The site on this target, a tetracyclin repressor-like C-terminal domain-containing protein, posed a problem of mixed chemistry. Its helices presented leucines, a methionine and aromatic rings alongside acidic and other polar groups, so a binder had to cover greasy surface while accommodating side chains that prefer water.

Target sequence: MLEFSTRLCVSLLTDAFDQFRPMLAALPLRDAFYYYLTGGVEWSQTLMGLIQFFGRAAYQGDPVLAEKVVRPVANAMRETMREILLAAQARGELRPDLDLEAAARAINAWMIALGDSQLLPYLNTYFQVSDETIPFDRTLSTAIDILVRGLAPDST

The starting design was a 66-residue minibinder that met the site with two helices.

Starting sequence: MKKEEILKELKELIKFLSSMIEYFSDFAKEAAKQNNPEVVEMAEKFLKKLRKAKEELEEMYKKVES

Backbone model:
């Protein structure tokens, strides 16, 4: 991938998350998680050569690609998750004792692993989030259920 | 950068924008079904930007191609 194309793709991905962020923040928490994950996966699938390049950069640890390619996109993704949680907090959907910064980072890491399992063929060999016996949608829905229940305030 | 390489990169970017347009079109339709007009307005505003960007890349593709 040429440097021009790489910089433009990084800009397009970060802009997509910047623009999507207020839309996701306006949704109920369950829907926000669903669209956060599925949007990123669907857009990225049309850039499979670029996504495989980014995946190698992220997992192999090349310091130049980490700073110029991975970090800007990852920052936009983490900020989007933070805004989703802030909006949910403002609506009373989150337990009051939640460490919101840590939650955003933990949830974002989980969502990235789920998404990468669909975008990078060898990673699902490791993560095993879907196969011929269990479709990805079932695992995703269950992960979202776990998150929503774990984040919710006590009903009593 | 070679003409062929530029055209290949533009084609990939146009495919990416087309995917985003399709996704946000479906997203806006779903938000409308859920009676969420603020989300619909935001999605339609972004769709206008995406379509304009795609048209500009398609024009650039034609200029480089010729």
């Amino acid at each position: 991938m040429l440097e021009f194309s790489t910089r433009l793709c990084v800009s397009l991905l970060t802009d997509a998350f910047d623009q999507f962020r207020p839309m996701l923040a306006a949704l109920p928490l369950r829907d926000a998680f669903y669209y956060y994950l599925t949007g990123g996966v669907e857009w990225s699938q049309t850039l499979m050569g670029l996504i495989q390049f980014f995946g190698r950069a992220a997992y192999q640890g090349d310091p130049v690609l980490a700073e110029k390619v991975v970090r800007p996109v990852a920052n936009a993704m983490r900020e989007t998750m933070r805004e989703i949680l802030l909006a949910a907090q403002a609506r009373g959907e989150l337990r009051p004792d939640l460490d919101l910064e840590a939650a955003a980072r933990a949830i974002n890491a989980w969502m990235i692993a789920l998404g990468d399992s669909q975008l990078l063929p060898y990673l699902n060999t490791y993560f095993q989030v879907s196969d011929e016996t269990i479709p990805f949608d079932r695992t995703l829905s269950t992960a979202i259920d776990i998150l929503v229940r774990g984040l919710a305030p006590d009903s009593t | 950068m070679k003409k062929e390489e530029i055209l290949k990169e533009l084609k990939e970017l146009i495919k990416f924008l087309s995917s985003m347009i399709e996704y946000f079109s479906d997203f806006a339709k779903e938000a409308a079904k859920q009676n969420n007009p603020e989300v619909v307005e935001m999605a339609e505003k972004f769709l206008k930007k995406l379509r304009k960007a795609k048209e500009e890349l398609e024009e650039m593709y034609k200029k480089v191609e010729s």

All structures and binding effects described here were computed, and only experiments could confirm them. Each variant introduced a binder mutation into the working design, the best one up to that point, and was compared with it.

## Variant 1: K49V

K49V, in the binder's second helix, was predicted to weaken binding and was dropped. The lysine had only grazed target Q19, and valine made no steady contact. So small a loss explained little, though valine's poor fit to helical backbones may have contributed.

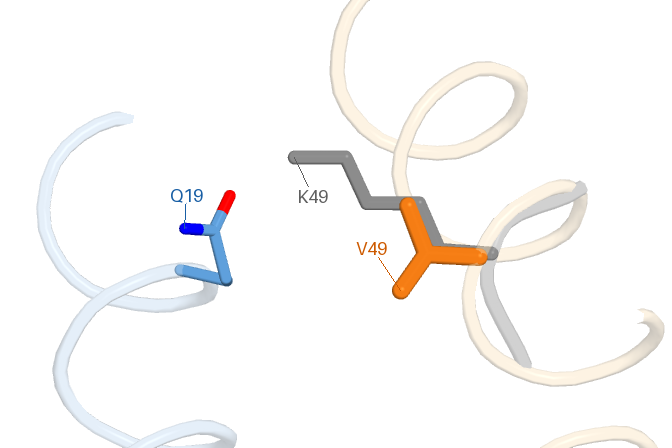
K49V near target Q19, with the old side chain in gray, the new one in orange and target residues in blue. In every panel, a dashed line is a polar contact in that particular model; the text counts only contacts that most of the models share.

## Variant 2: F46Y

The predicted effect of F46Y, also in the second helix, was positive, and it entered the working design. Both rings lay against target Q19 and M23. A hydroxyl might suit this partly polar patch, but the unchanged contacts did not explain the gain.

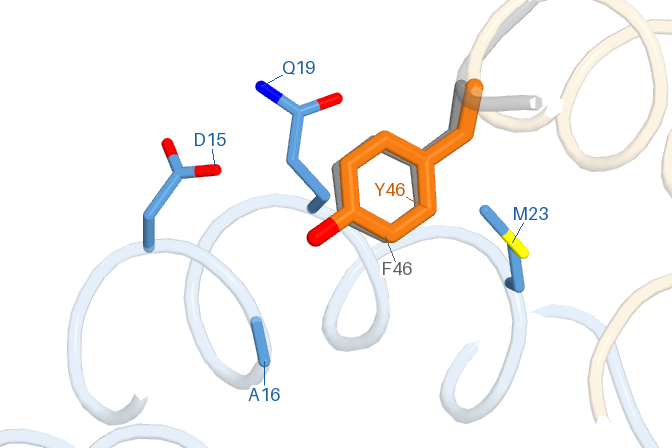
F46Y with target D15, A16, Q19 and M23.

## Variant 3: L13P

L13P, in the first helix, was superior by the score and was kept. Leucine had rested on target L8, whereas proline met S5, L8 and C9. Binder E9 also gained a hydrogen bond to the backbone of target F4, while coming against the like-charged E3. Proline usually strains a helix, but here its compact ring may have allowed a closer approach.

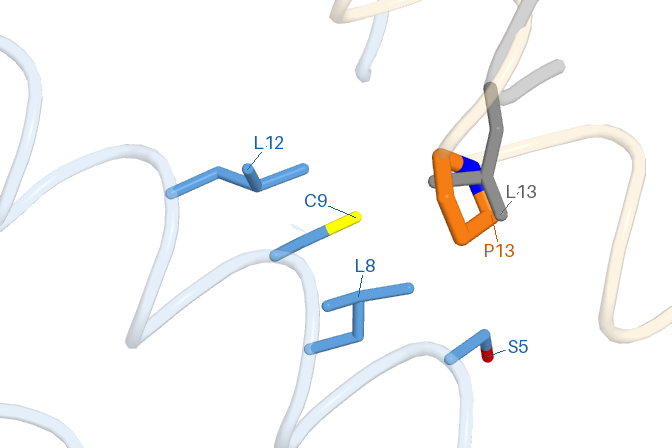
L13P with target S5, L8, C9 and L12.

## Variant 4: E12I

E12I had a neutral predicted effect and was not adopted. This first-helix glutamate had skimmed target S5, C9, T46 and L47. Isoleucine settled against S5, but binder P13 lost contact with target C9, possibly an even trade.

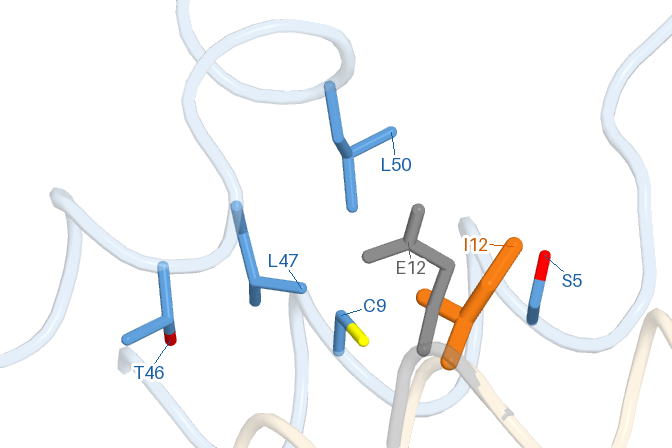
E12I with target S5, C9, T46 and L47.

## Variant 5: E30Y

E30Y, further along the first helix, left the score about level and was set aside. Glutamate had only brushed target Y35, while tyrosine lay against L27, D31 and Y35 and hydrogen-bonded to D31. The added contacts brought no evident benefit.

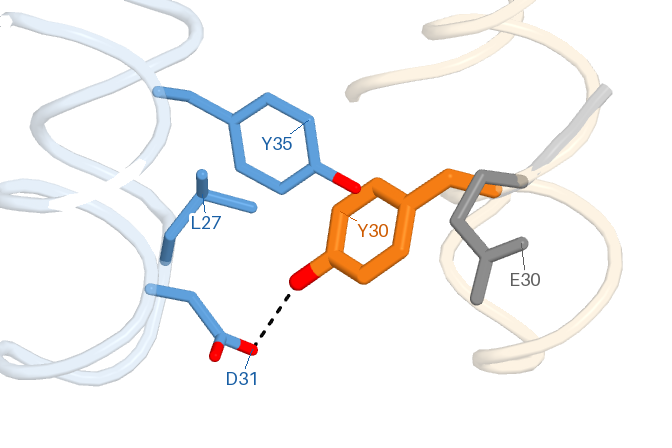
E30Y with target L27, D31 and Y35.

## Variant 6: K15N

K15N was predicted to leave binding much the same, so lysine stayed. Both side chains at this first-helix position scarcely reached target T46, suggesting a peripheral role. A new hydrogen bond between binder E12 and target S5 made no apparent difference.

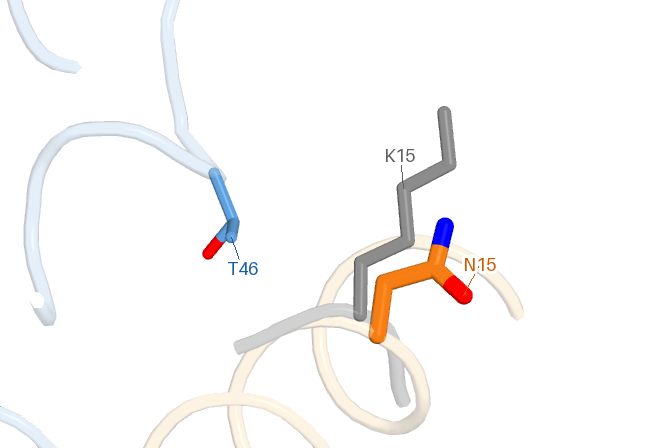
K15N beside target T46.

## Variant 7: F16L

F16L was predicted to strengthen binding and joined F46Y and L13P in the working design. In the first helix, leucine retained the ring's contacts with target L12, L13, W43 and L47 and added C9. Binder M20 now reached target L12 and L13, although binder S19 lost contact with target T46. The smaller hydrophobic side chain probably let its neighbors sit more snugly.

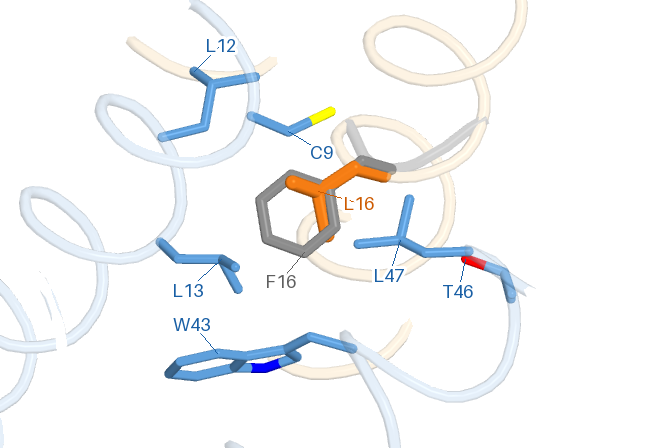
F16L among target C9, L12, L13, W43 and L47.

## Variant 8: M20R

The predicted effect of M20R was strongly negative, and it was discarded. This first-helix methionine had nestled among target L12, L13, A16 and W43, whereas arginine hardly touched A16 and W43. Binder L16 lost target C9, and binder E9 and S19 lost hydrogen bonds to the target backbone, though S19 regained target T46. The hydrophobic patch likely could not accommodate a charge.

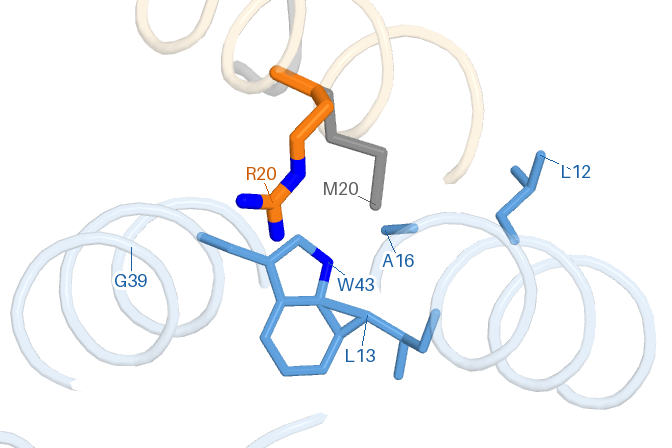
M20R among target L12, L13, A16 and W43.

## Variant 9: Y23F

Y23F, in the first helix, was comparable by the score and was not kept. Removing the hydroxyl erased hydrogen bonds to target T38 and the backbone of Y35 and G39, and binder S19 lost its bond to the backbone of target E42. The ring still met target F20, G39, E42 and W43, which suggested that those bonds were dispensable.

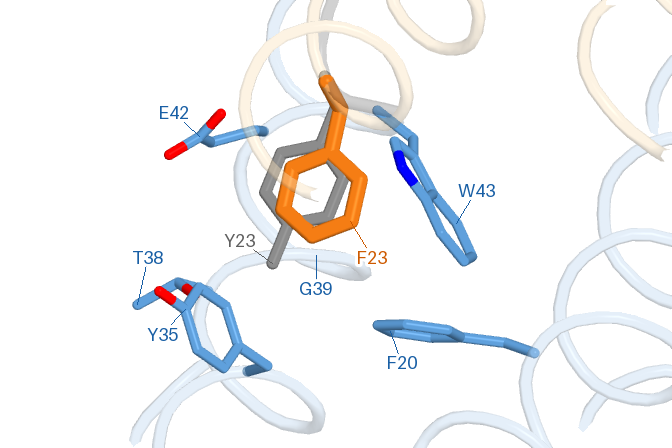
Y23F with target F20, Y35, T38, G39, E42 and W43.

## Variant 10: E9A

E9A made little predicted difference, and glutamate remained. From the first helix it had hydrogen-bonded to target S5 and the F4 backbone, but sat near the acidic E3. Alanine touched target M1 and bonded to S5 through its own backbone, while binder P13 lost its S5 contact. Relief of charge repulsion may have offset the losses.

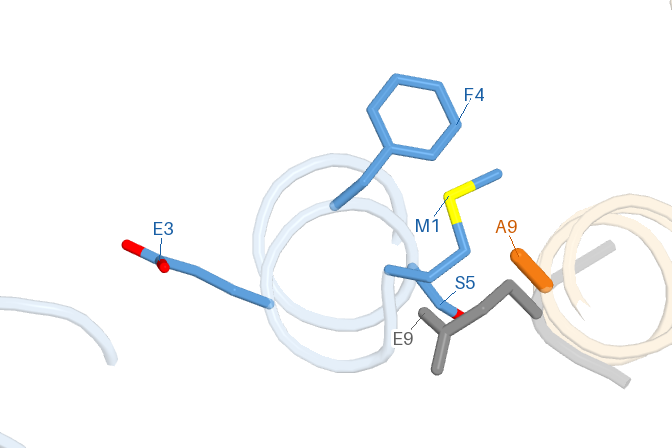
E9A near target M1, E3, F4 and S5.

## Variant 11: L10F

With L10F, predicted binding hardly moved, and the working design stood. The ring rested against target F4, which the first-helix leucine had only grazed. Binder E9, however, lost its packing against target E3 and S5, perhaps cancelling any gain.

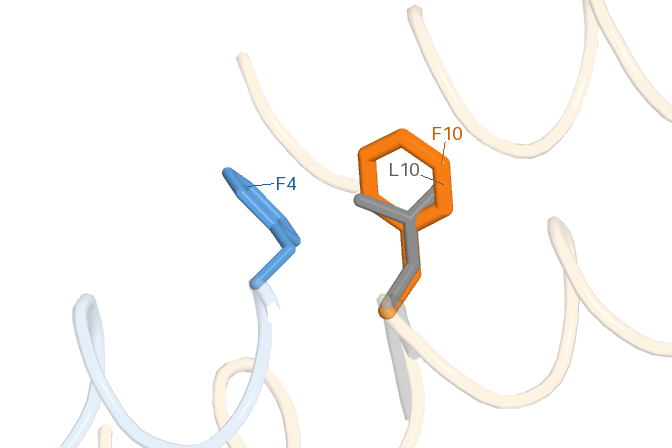
L10F beside target F4.

## Variant 12: Y46F

The reversion Y46F was neutral by the score, so tyrosine stayed. In the current working design, tyrosine hydrogen-bonded to target D15 and lay against A16, Q19 and M23. Phenylalanine preserved everything but the bond. The hydroxyl's earlier advantage therefore did not reappear in this background.

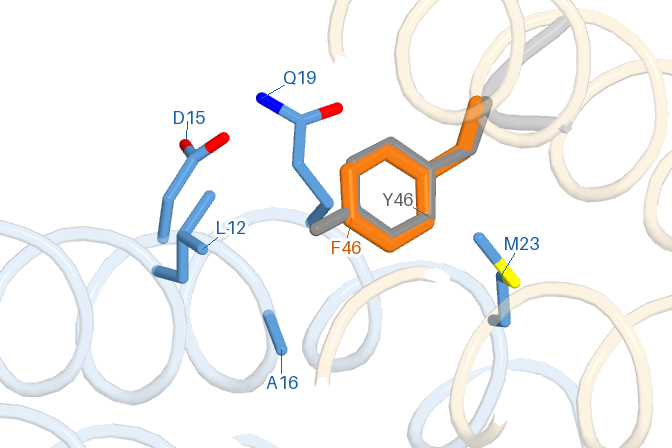
Y46F with target D15, A16, Q19 and M23.

## Variant 13: Y46W

Y46W had no clear predicted effect and was not retained. Tryptophan replaced the hydrogen bond to target D15 with packing and still covered A16, Q19 and M23. The position appeared to accept aromatic rings of different sizes.

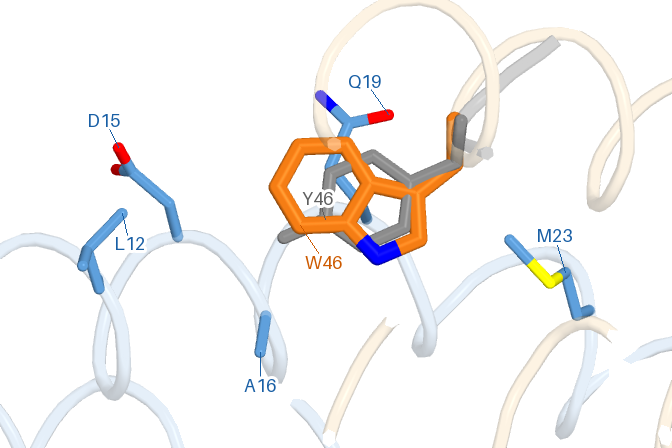
Y46W with target D15, A16, Q19 and M23.

## Variant 14: E12I

E12I, now tested with F16L in place, again scored about level and was left out. Glutamate had leaned on target L47, and isoleucine met S5 instead, apparently exchanging one modest contact for another.

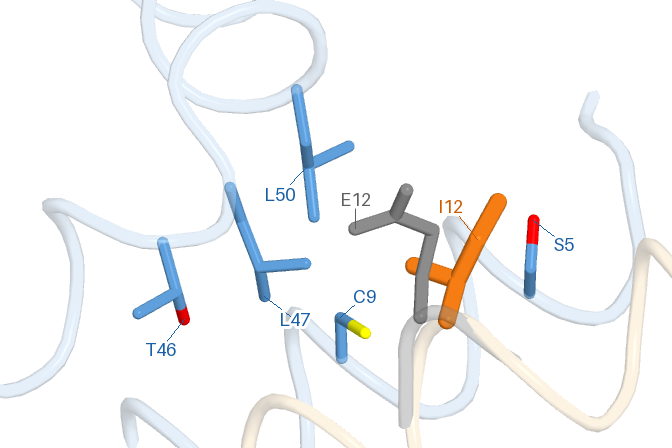
E12I near target S5, C9, T46, L47 and L50.

## Variant 15: M42V

M42V was inferior by the score and was rejected. From the second helix, methionine had spanned target P22 and M23, but valine reached only M23. Binder A43 picked up contact with target M23, while binder E9 lost packing against target E3 and S5. A short, branched side chain probably lacked the reach for this patch.

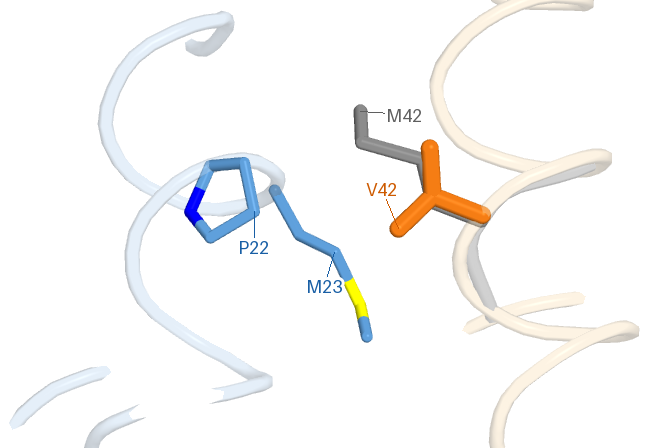
M42V beside target P22 and M23.

## Variant 16: E30K

The charge reversal E30K was predicted neither to strengthen nor to weaken binding appreciably, and was not carried forward. Lysine lay against target Y35, which glutamate had only skimmed. Together with E30Y, this suggested a tolerant position at the rim.

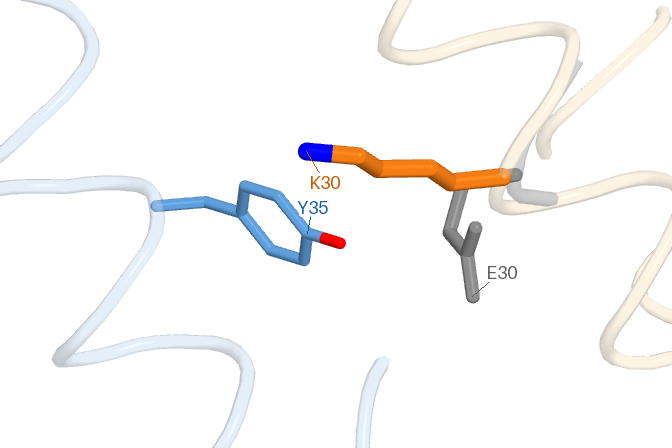
E30K beside target Y35.

## Variant 17: K49A

The predicted effect of K49A was negligible, and lysine was retained. Its faint contacts with target D15 and Q19 disappeared, and alanine formed no lasting ones. The earlier K49V penalty thus more likely reflected valine itself, or the earlier background, than any need for lysine.

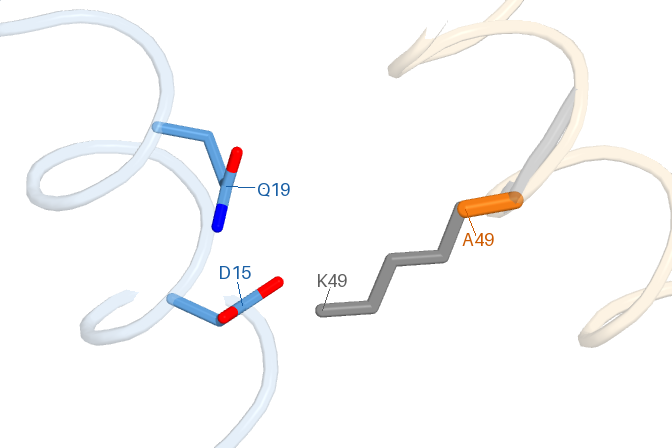
K49A near target D15 and Q19.

## Variant 18: Y23G

Y23G was predicted to weaken binding greatly and was discarded. Tyrosine had fitted against target F20, T38, G39, E42 and W43, but with glycine the binder could not be placed reliably, leaving its contacts unknown. Since phenylalanine had been tolerated, loss of the ring was the likely cause, perhaps compounded by glycine loosening the helix.

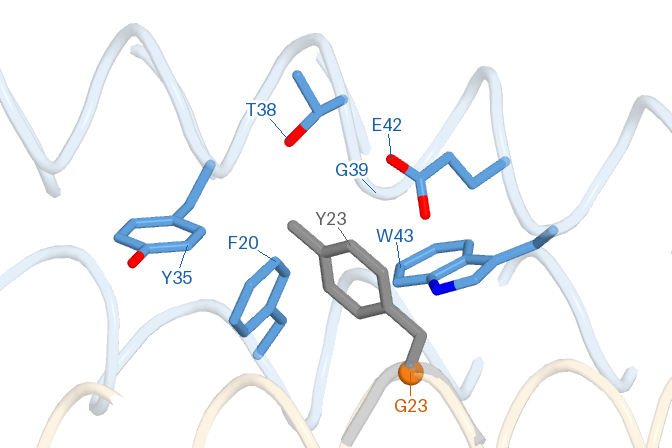
Y23G laid onto the earlier design's pose, with target F20, Y35, T38, G39, E42 and W43.

## The resulting design

The best design overall carried L13P, F16L and F46Y and was far superior to the start by the score, with a confidently predicted interface.

Final sequence: MKKEEILKELKEPIKLLSSMIEYFSDFAKEAAKQNNPEVVEMAEKYLKKLRKAKEELEEMYKKVES

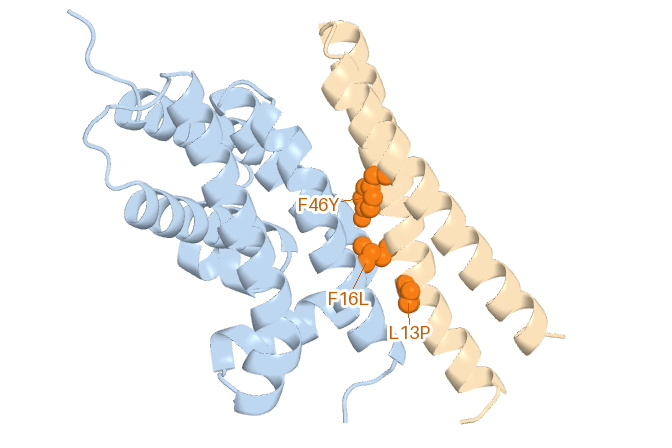
The whole final complex, with the target in pale blue, the binder in pale orange and side chains that differ from the start as orange spheres.

## What the target wanted

The predictions favored a hydrophobic face on the binder's first helix. It had compact proline at 13 against target S5, L8 and C9, leucine at 16 and methionine at 20 against target L12, L13 and W43, and an aromatic ring at 23, hydroxyl optional, against target F20 and W43. Binder F24 and F27 extended this face over target F20 and M23, but were never varied. On the second helix, the predictions favored methionine over valine at 42 and accepted any of the tested aromatics at 46 in the final background.

The changes to avoid were arginine at binder position 20 and glycine at 23, followed by valine at 42 or 49. Mutations at the peripheral positions 9, 10, 12, 15 and 30 changed predicted binding little, even when they added contacts. Close fit over the hydrophobic center appeared to matter more than extra hydrogen bonds.